# Recognition of SsgA by a nanobody

A surface that mixes aromatic rings, charged side chains and exposed loop backbone poses a double problem. A binder must cover the nonpolar groups closely while replacing the hydrogen bonds that the polar groups give up with water. Here that surface belongs to the sporulation and cell division protein SsgA from Streptomyces, and the binder is a nanobody (VHH).

Target sequence: MARLTVDDGEVVVRLSGPEMLLAHRRRVRVPLAQVRSASVEPDWWRVLRGEPHHGHWLPDRFCVGAWEYPGGRDFVAVHEHGPVVLVDLARSAPFARLAVSDDDAEAAVQAIRRTL

Starting nanobody: EVQLVESGGGLVQPGGSLRLSCAASGFNLIFTNTYWVRQAPGKGLEWVSEIIKLGSITKYPQSVRGRFTISRDNAKNTLYLQMNSLRPEDTAVYYCAKNPDGGANSPGNLEDLVRGQGTLVTVSS

Modelled complex:
Amino acid sequence: MARLTVDDGEVVVRLSGPEMLLAHRRRVRVPLAQVRSASVEPDWWRVLRGEPHHGHWLPDRFCVGAWEYPGGRDFVAVHEHGPVVLVDLARSAPFARLAVSDDDAEAAVQAIRRTL
Amino acid sequence: EVQLVESGGGLVQPGGSLRLSCAASGFNLIFTNTYWVRQAPGKGLEWVSEIIKLGSITKYPQSVRGRFTISRDNAKNTLYLQMNSLRPEDTAVYYCAKNPDGGANSPGNLEDLVRGQGTLVTVSS
């Protein structure tokens, strides 16, 4: 299931039902102009930086929400299956990075890279 | 300030078992990837286990797989290493360790890890 798409000059992240409840939002949108890079992390357990700042988790199952560290904060929507799309953002963005589980992570990264 | 205090080392016969403990303070183990590393006499540091933050995912090199088990008690902020079927080549000073601040998610260069004073394990007849 594709969770991260490129629509009309934006990166759009769609959250699952449980993630929407925990994060209190349906989606995250970021202009492509704010994207610095995109990559795939195959190991979902390695993506977290810092500690939860309105973040939620269930051990070995999922992490969702904002996670804060000295250099900034990341928006995270990851779970135990499959790869994670990492999108690094400009300093002007509300998050330093998006980390999103996506069954088709390579395609999502290529879609972003074609527009950089 | 960050402190890691290892204990539980000692002299044990080949085939024996020991359980090491690491009391952590100044940071929260649940949010930190942590490791056991060891240093045999005259040798460099060797990574021997990892437990991933937030969960129960653990990693081991082939040399100890099936014999060593890392675990974490989040309430006590304490890391453990259960060592079974010990061999003379397991003789070393054992350290618990974490990445330096800045958020690395793998052990990297072992000399850069933050570690305690260590606990000596001697496996000998």

All structures and changes in binding described here come from computation, not experiment. Residues are numbered sequentially along each chain, not by an antibody scheme. Every substitution is in the nanobody, and each candidate is built from and compared with the running best.

## 1. I52→V

The first candidate shortens I52, in CDR2, by one carbon. The starting nanobody cannot be placed reliably on the target, so the partners of this isoleucine are unknown. The substitution is predicted to be tolerated, and the start remains the running best. The variant's binding geometry is just as uncertain.

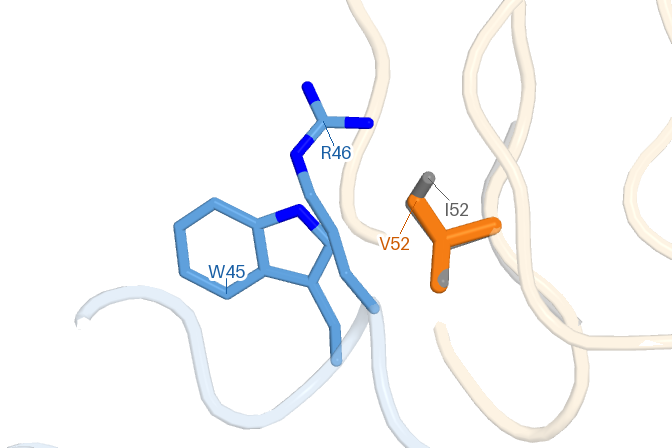
I52→V is shown with the old side chain in gray, the new one in orange, and target W45 and R46 in blue. Here and below, any dashes link polar atoms that lie close in one sampled model; some don't hold up in repeat predictions, and the text doesn't count them.

## 2. F31→L and S106→D

F31 in CDR1 gives up its ring, and S106 in CDR3 takes on a negative charge. Neither has assignable contacts beforehand. Predicted affinity is lower, and the pair is dropped. With no dependable model of the complex, the loss cannot be traced to either change.

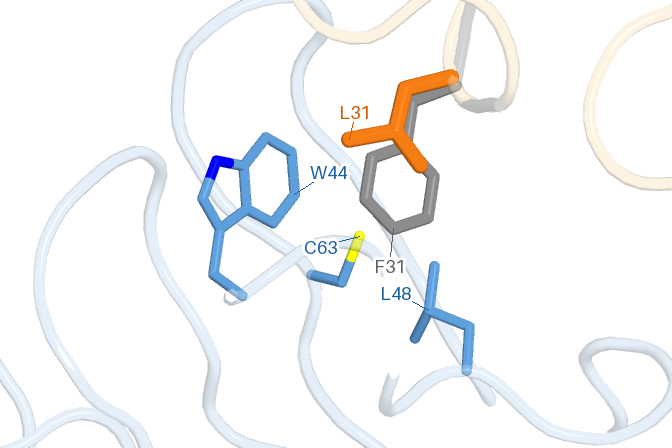
F31→L is shown with target W44, L48 and C63, the old binder overlaid on the new pose.

## 3. L54→F

An aromatic ring replaces the branched side chain of L54, a CDR2 residue whose partners are unresolved. This candidate scores below the start. Its placement also stays uncertain, so the result suggests only that more hydrophobic bulk here is not enough.

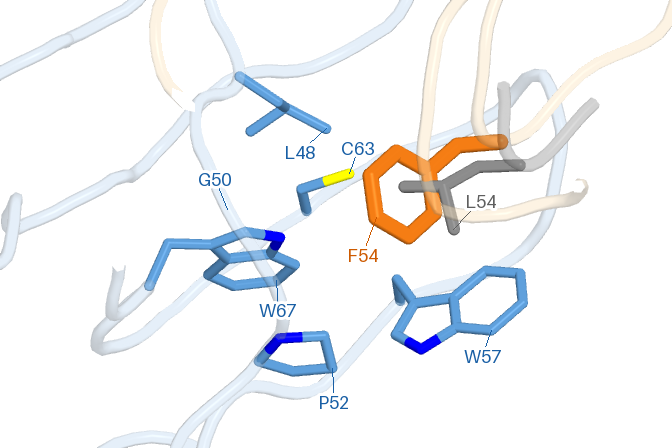
L54→F is shown among target L48, P52, W57, C63 and W67.

## 4. L54→D and S56→R

Opposite charges enter CDR2 in place of L54 and S56, again without known contacts. The combination is predicted to be damaging. No clear binding mode emerges, and although charged groups are costly to remove from water, there are no contacts to test that explanation.

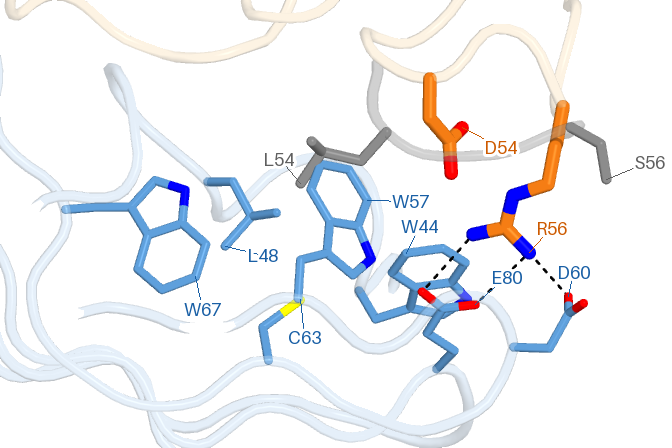
L54→D and S56→R are shown with target W44, L48, W57, D60 and E80.

## 5. E50→W and L54→N

In CDR2, the acidic E50 becomes a large aromatic and L54 becomes a small amide. What the original residues touch is undetermined. The candidate underperforms in silico, leaving the start in place. Its model is too uncertain to supply a structural reason.

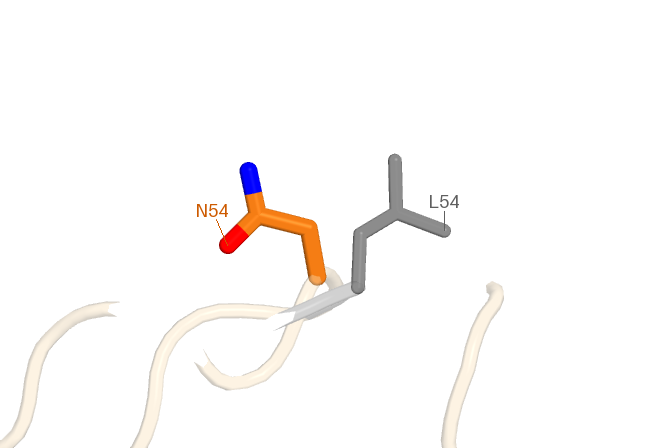
L54→N is shown with the old binder overlaid on the new pose and no target residue near enough to draw.

## 6. T32→Y and L54→M

Tyrosine replaces T32 in CDR1 and methionine replaces L54, neither of which has defined partners. The modelled interaction gets far stronger, and this candidate becomes the running best.

The nanobody now adopts a well-defined position. Y32 lies against target E51 and forms a hydrogen bond with it. M54 nestles among target W44, L48, W57 and C63, while its backbone hydrogen-bonds to that of target D60. A flexible, unbranched methionine plausibly adapts to this nonpolar pocket, and tyrosine can reach farther than threonine toward a polar partner. Because the substitutions arrive together, the gain belongs to the pair.

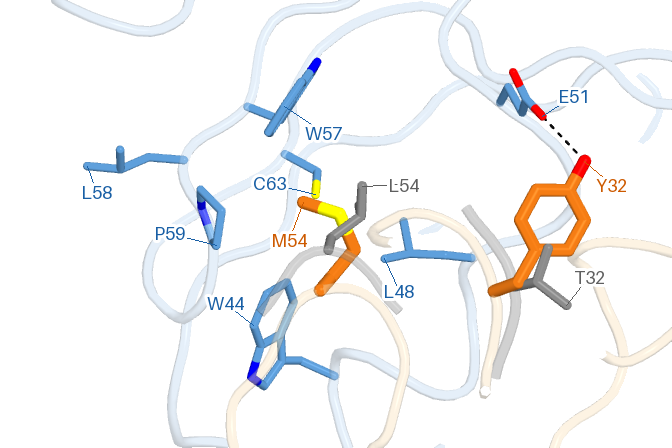
L54→M and T32→Y are shown with target W44, L48, E51, W57 and C63.

## 7. Y32→F

This substitution removes only the hydroxyl of Y32, the residue that rests on and hydrogen-bonds to target E51. Predicted affinity is lower, so tyrosine stays. F32 makes no such bond and only grazes the glutamate. The comparison suggests that a hydrogen-bond donor matters here and that a ring alone is insufficient.

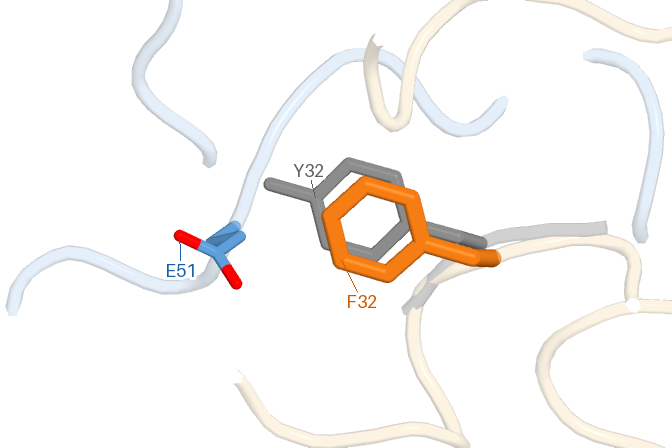
Y32→F is shown beside target E51.

## 8. G55→A

A methyl group is added to G55 in CDR2, which makes only marginal contact with target D60. The substitution is predicted to be advantageous and is carried forward.

A55 meets target W45, as does binder I57, and M54 extends its contacts to target P59. Binder K53 and N105 meanwhile lose their packing against that tryptophan. Alanine may help both by adding nonpolar surface and by restricting a flexible backbone next to the methionine.

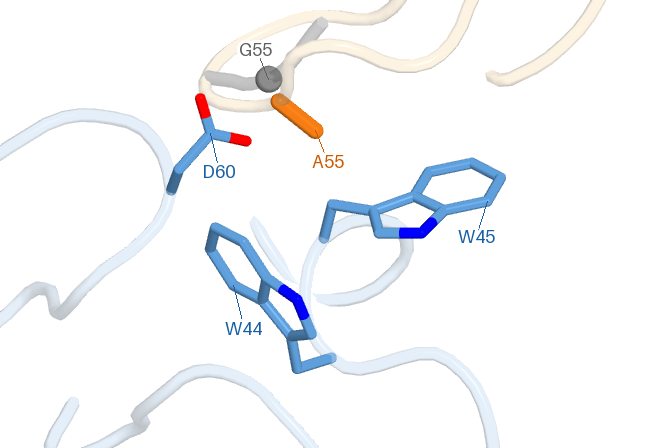
G55→A is shown with target W44, W45 and D60.

## 9. N105→G

N105 in CDR3 lies along target R46 and hydrogen-bonds to its backbone, and glycine removes this side chain entirely. The candidate scores below the running best. G105 keeps no consistent contact with the target. New contacts appear elsewhere, including a backbone hydrogen bond between binder G102 and target G50, but they apparently fail to make up for the asparagine.

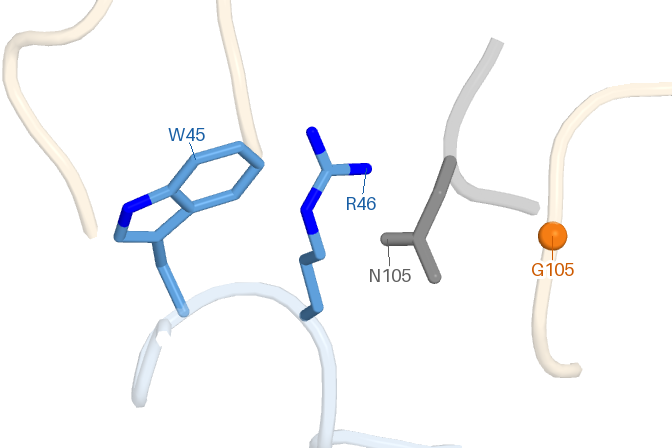
N105→G is shown with target W45 and R46.

## 10. K53→I and G103→H

Isoleucine replaces K53, a CDR2 residue hydrogen-bonded to the backbone of target L48. Histidine replaces G103 in CDR3, which skims target L48, R49 and G50. The modelled interaction gets weaker, and neither is kept.

I53 contacts target L48 without the hydrogen bond, and H103 leans on target R49. Binder G102 and A104 gain contacts, but N105 loses its hold on target R46. The lost bonds from positions 53 and 105 to the target backbone are a likely cost.

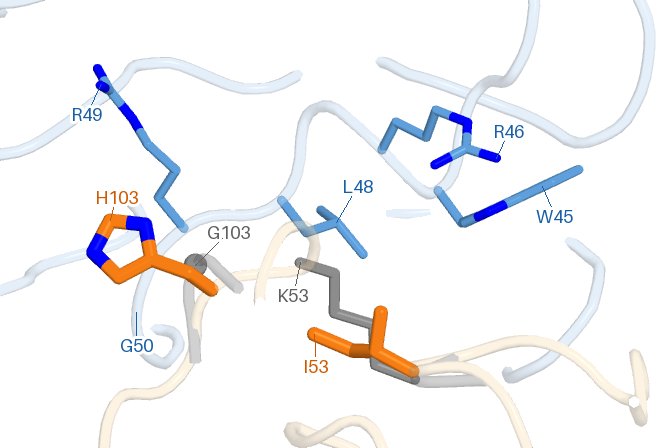
K53→I and G103→H are shown with target R46, L48, R49 and G50.

## 11. I52→Q and M54→L

I52, which rests against target W45, becomes glutamine. M54, surrounded by target W44, L48, W57, P59 and C63, reverts to leucine. Together the substitutions are predicted to be damaging.

Q52 stays against target W45 and adds a hydrogen bond to it. L54 also touches that tryptophan but no longer reaches target W57 or P59. The shorter leucine may fill the pocket less completely, although burying a polar glutamine could also contribute.

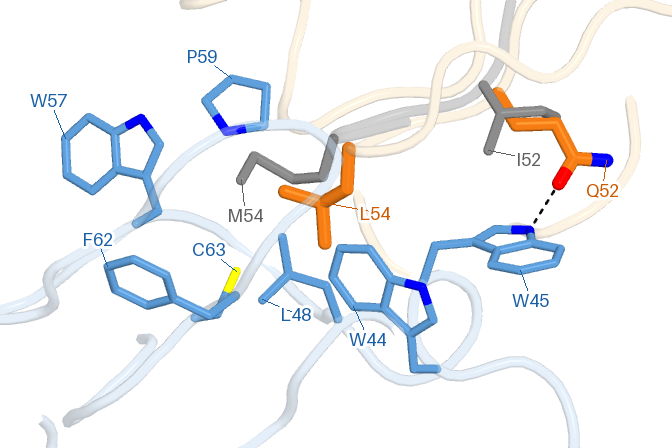
M54→L and I52→Q are shown with target W44, W45, L48, W57, P59 and C63.

## 12. G102→P and G103→V

Two CDR3 glycines, both in glancing contact with target L48, R49 and G50, become proline and valine. Predicted affinity is essentially unchanged, and the running best stands. P102 meets target G50 and P70, while V103 meets target R49 and Y69. The extra packing brings no net benefit, perhaps because the loop pays for it in backbone strain.

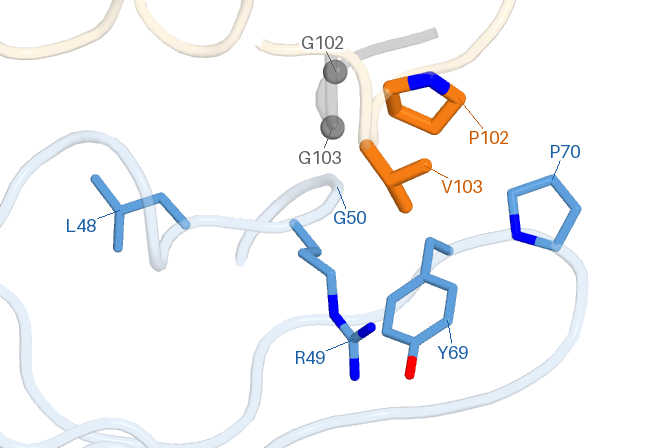
G102→P and G103→V are shown with target R49, G50, Y69 and P70.

## 13. Y32→W and G102→P

Tryptophan replaces Y32, the packing and hydrogen-bonding partner of target E51. Proline again replaces the loosely engaged G102, this time with G103 intact. The candidate outperforms the running best in silico and takes its place.

W32 keeps a hydrogen bond to target E51, consistent with its indole NH serving as the donor. P102 settles against target Y69, and binder N28 gains a backbone hydrogen bond to target E51. Proline may stiffen CDR3 usefully when a glycine follows it, but the share due to each substitution is unresolved.

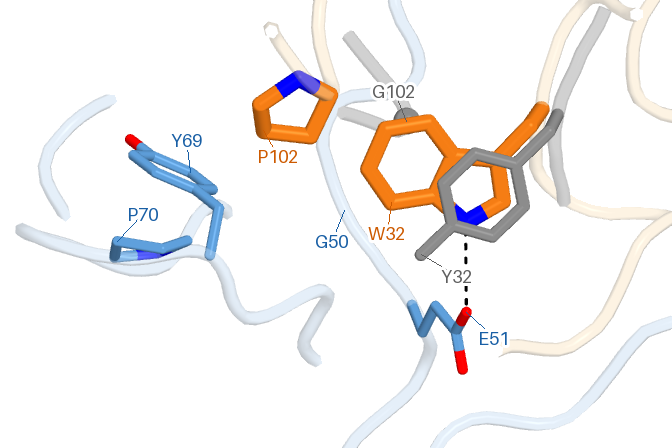
G102→P and Y32→W are shown with target G50, E51, Y69 and P70.

## 14. W32→Y and G103→N

W32, hydrogen-bonded to target E51, returns to tyrosine, while G103, which brushes target L48 and R49, becomes asparagine. Predicted affinity is lower, and both changes are discarded.

Y32 still bonds to the glutamate. N103 lies against target R49 and Y69 and hydrogen-bonds to the backbone of target G50. However, binder P102 loses target Y69, and binder N28 loses its bond to target E51. The new contacts may simply displace more useful ones.

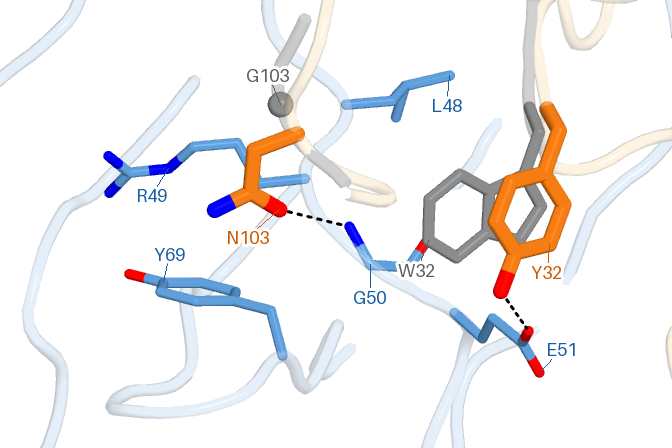
G103→N and W32→Y are shown with target R49, G50, E51 and Y69.

## 15. N28→K

Lysine replaces N28, a CDR1 residue that bonds to target E51 through its backbone. The candidate scores level with the running best and is not adopted. K28 makes the same bond, as expected of a main-chain interaction, and its positive charge appears to add nothing.

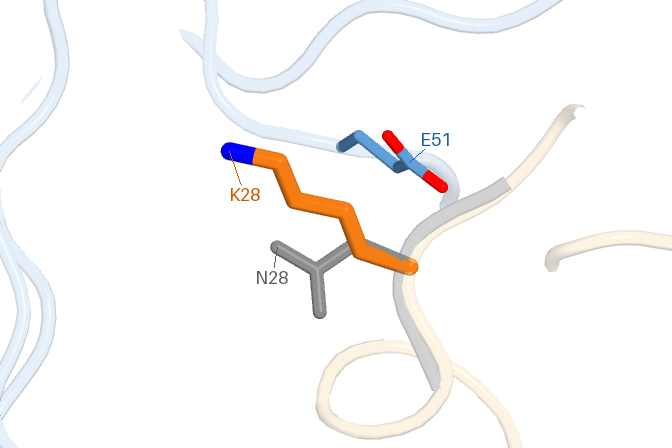
N28→K is shown beside target E51.

## 16. M54→Y and N105→Q

Tyrosine replaces M54 in the nonpolar pocket, and glutamine lengthens N105, the partner of target R46. The modelled interaction gets much weaker.

Y54 forms hydrogen bonds to target W67 and the backbone of target G50 but loses target P59. Q105 retains its contacts with target R46 and adds a hydrogen bond, while binder N28 loses its bond to target E51. These contacts do not readily explain so large a fall. One possibility is that a rigid, polar-tipped ring fits the pocket only by shifting the neighboring loops.

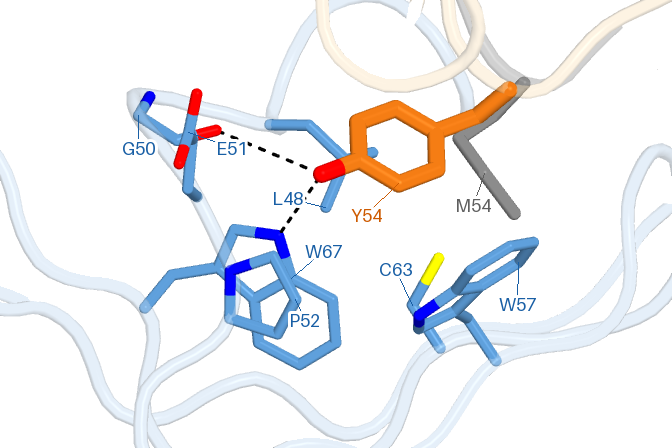
M54→Y is shown with target L48, G50, W57, C63 and W67.

## 17. F31→N and M54→W

F31, which covers target E51, P52 and W57, becomes asparagine, and the pocket residue M54 becomes tryptophan. The pair is predicted to be severely damaging.

N31 hydrogen-bonds to target E51 but gives up target P52 and W57. W54 reaches target P52 and W67 while losing W44, P59 and C63. Binder N28 and W32 both lose their bonds to target E51, and binder P102 leaves target Y69. An oversized indole may displace the loops, though the missing phenyl ring could matter as well.

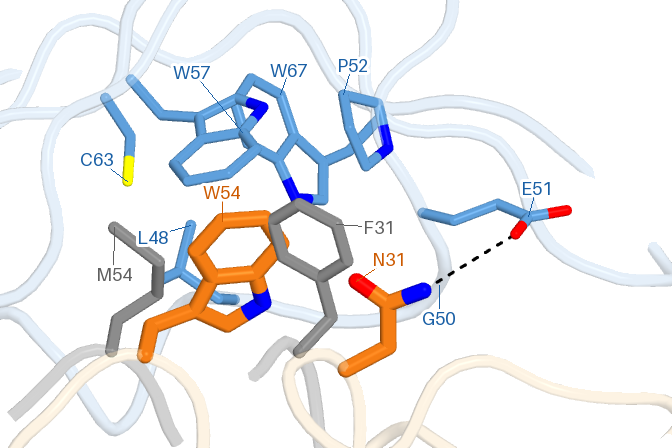
M54→W and F31→N are shown with target L48, E51, P52, W57 and W67.

## What SsgA asks of a binder

The best design overall is candidate 13, which carries T32→W, L54→M, G55→A and G102→P. It scores far above the start, and its interface is modelled with confidence.

Final nanobody: EVQLVESGGGLVQPGGSLRLSCAASGFNLIFWNTYWVRQAPGKGLEWVSEIIKMASITKYPQSVRGRFTISRDNAKNTLYLQMNSLRPEDTAVYYCAKNPDPGANSPGNLEDLVRGQGTLVTVSS

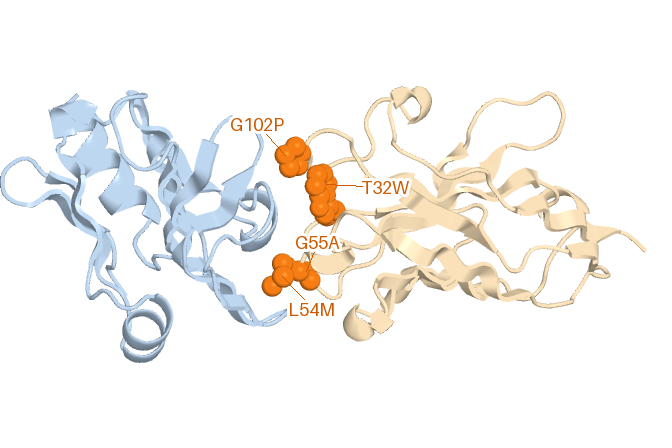
The final complex is shown with the target in pale blue, the binder in pale orange and the side chains that differ from the start as orange spheres.

The predictions favor a nonpolar center bordered by hydrogen bonds. At binder position 54, they favor a flexible methionine in the pocket formed by target W44, L48, W57, P59 and C63, with alanine preferred to glycine at 55. Hydrophobic side chains surround it: binder I30 and F31 cover target W57, and binder I52 and I57 cover target W45.

At the border, the models favor an aromatic donor at position 32, tryptophan or tyrosine, facing target E51. Binder K53 and N105 supply donors to the target backbone at L48 and R46, and binder S56 bonds to target D60. In CDR3, the best-scoring arrangement sets proline 102 against target Y69 and leaves glycine at 103.

The predictions argue against removing the donors at 32, 53 and 105. They also disfavor every candidate with an aromatic, charged or amide side chain at 54, although most of these carry a second substitution. Added contacts alone are a poor guide, since several candidates gain hydrogen bonds and still lose predicted affinity.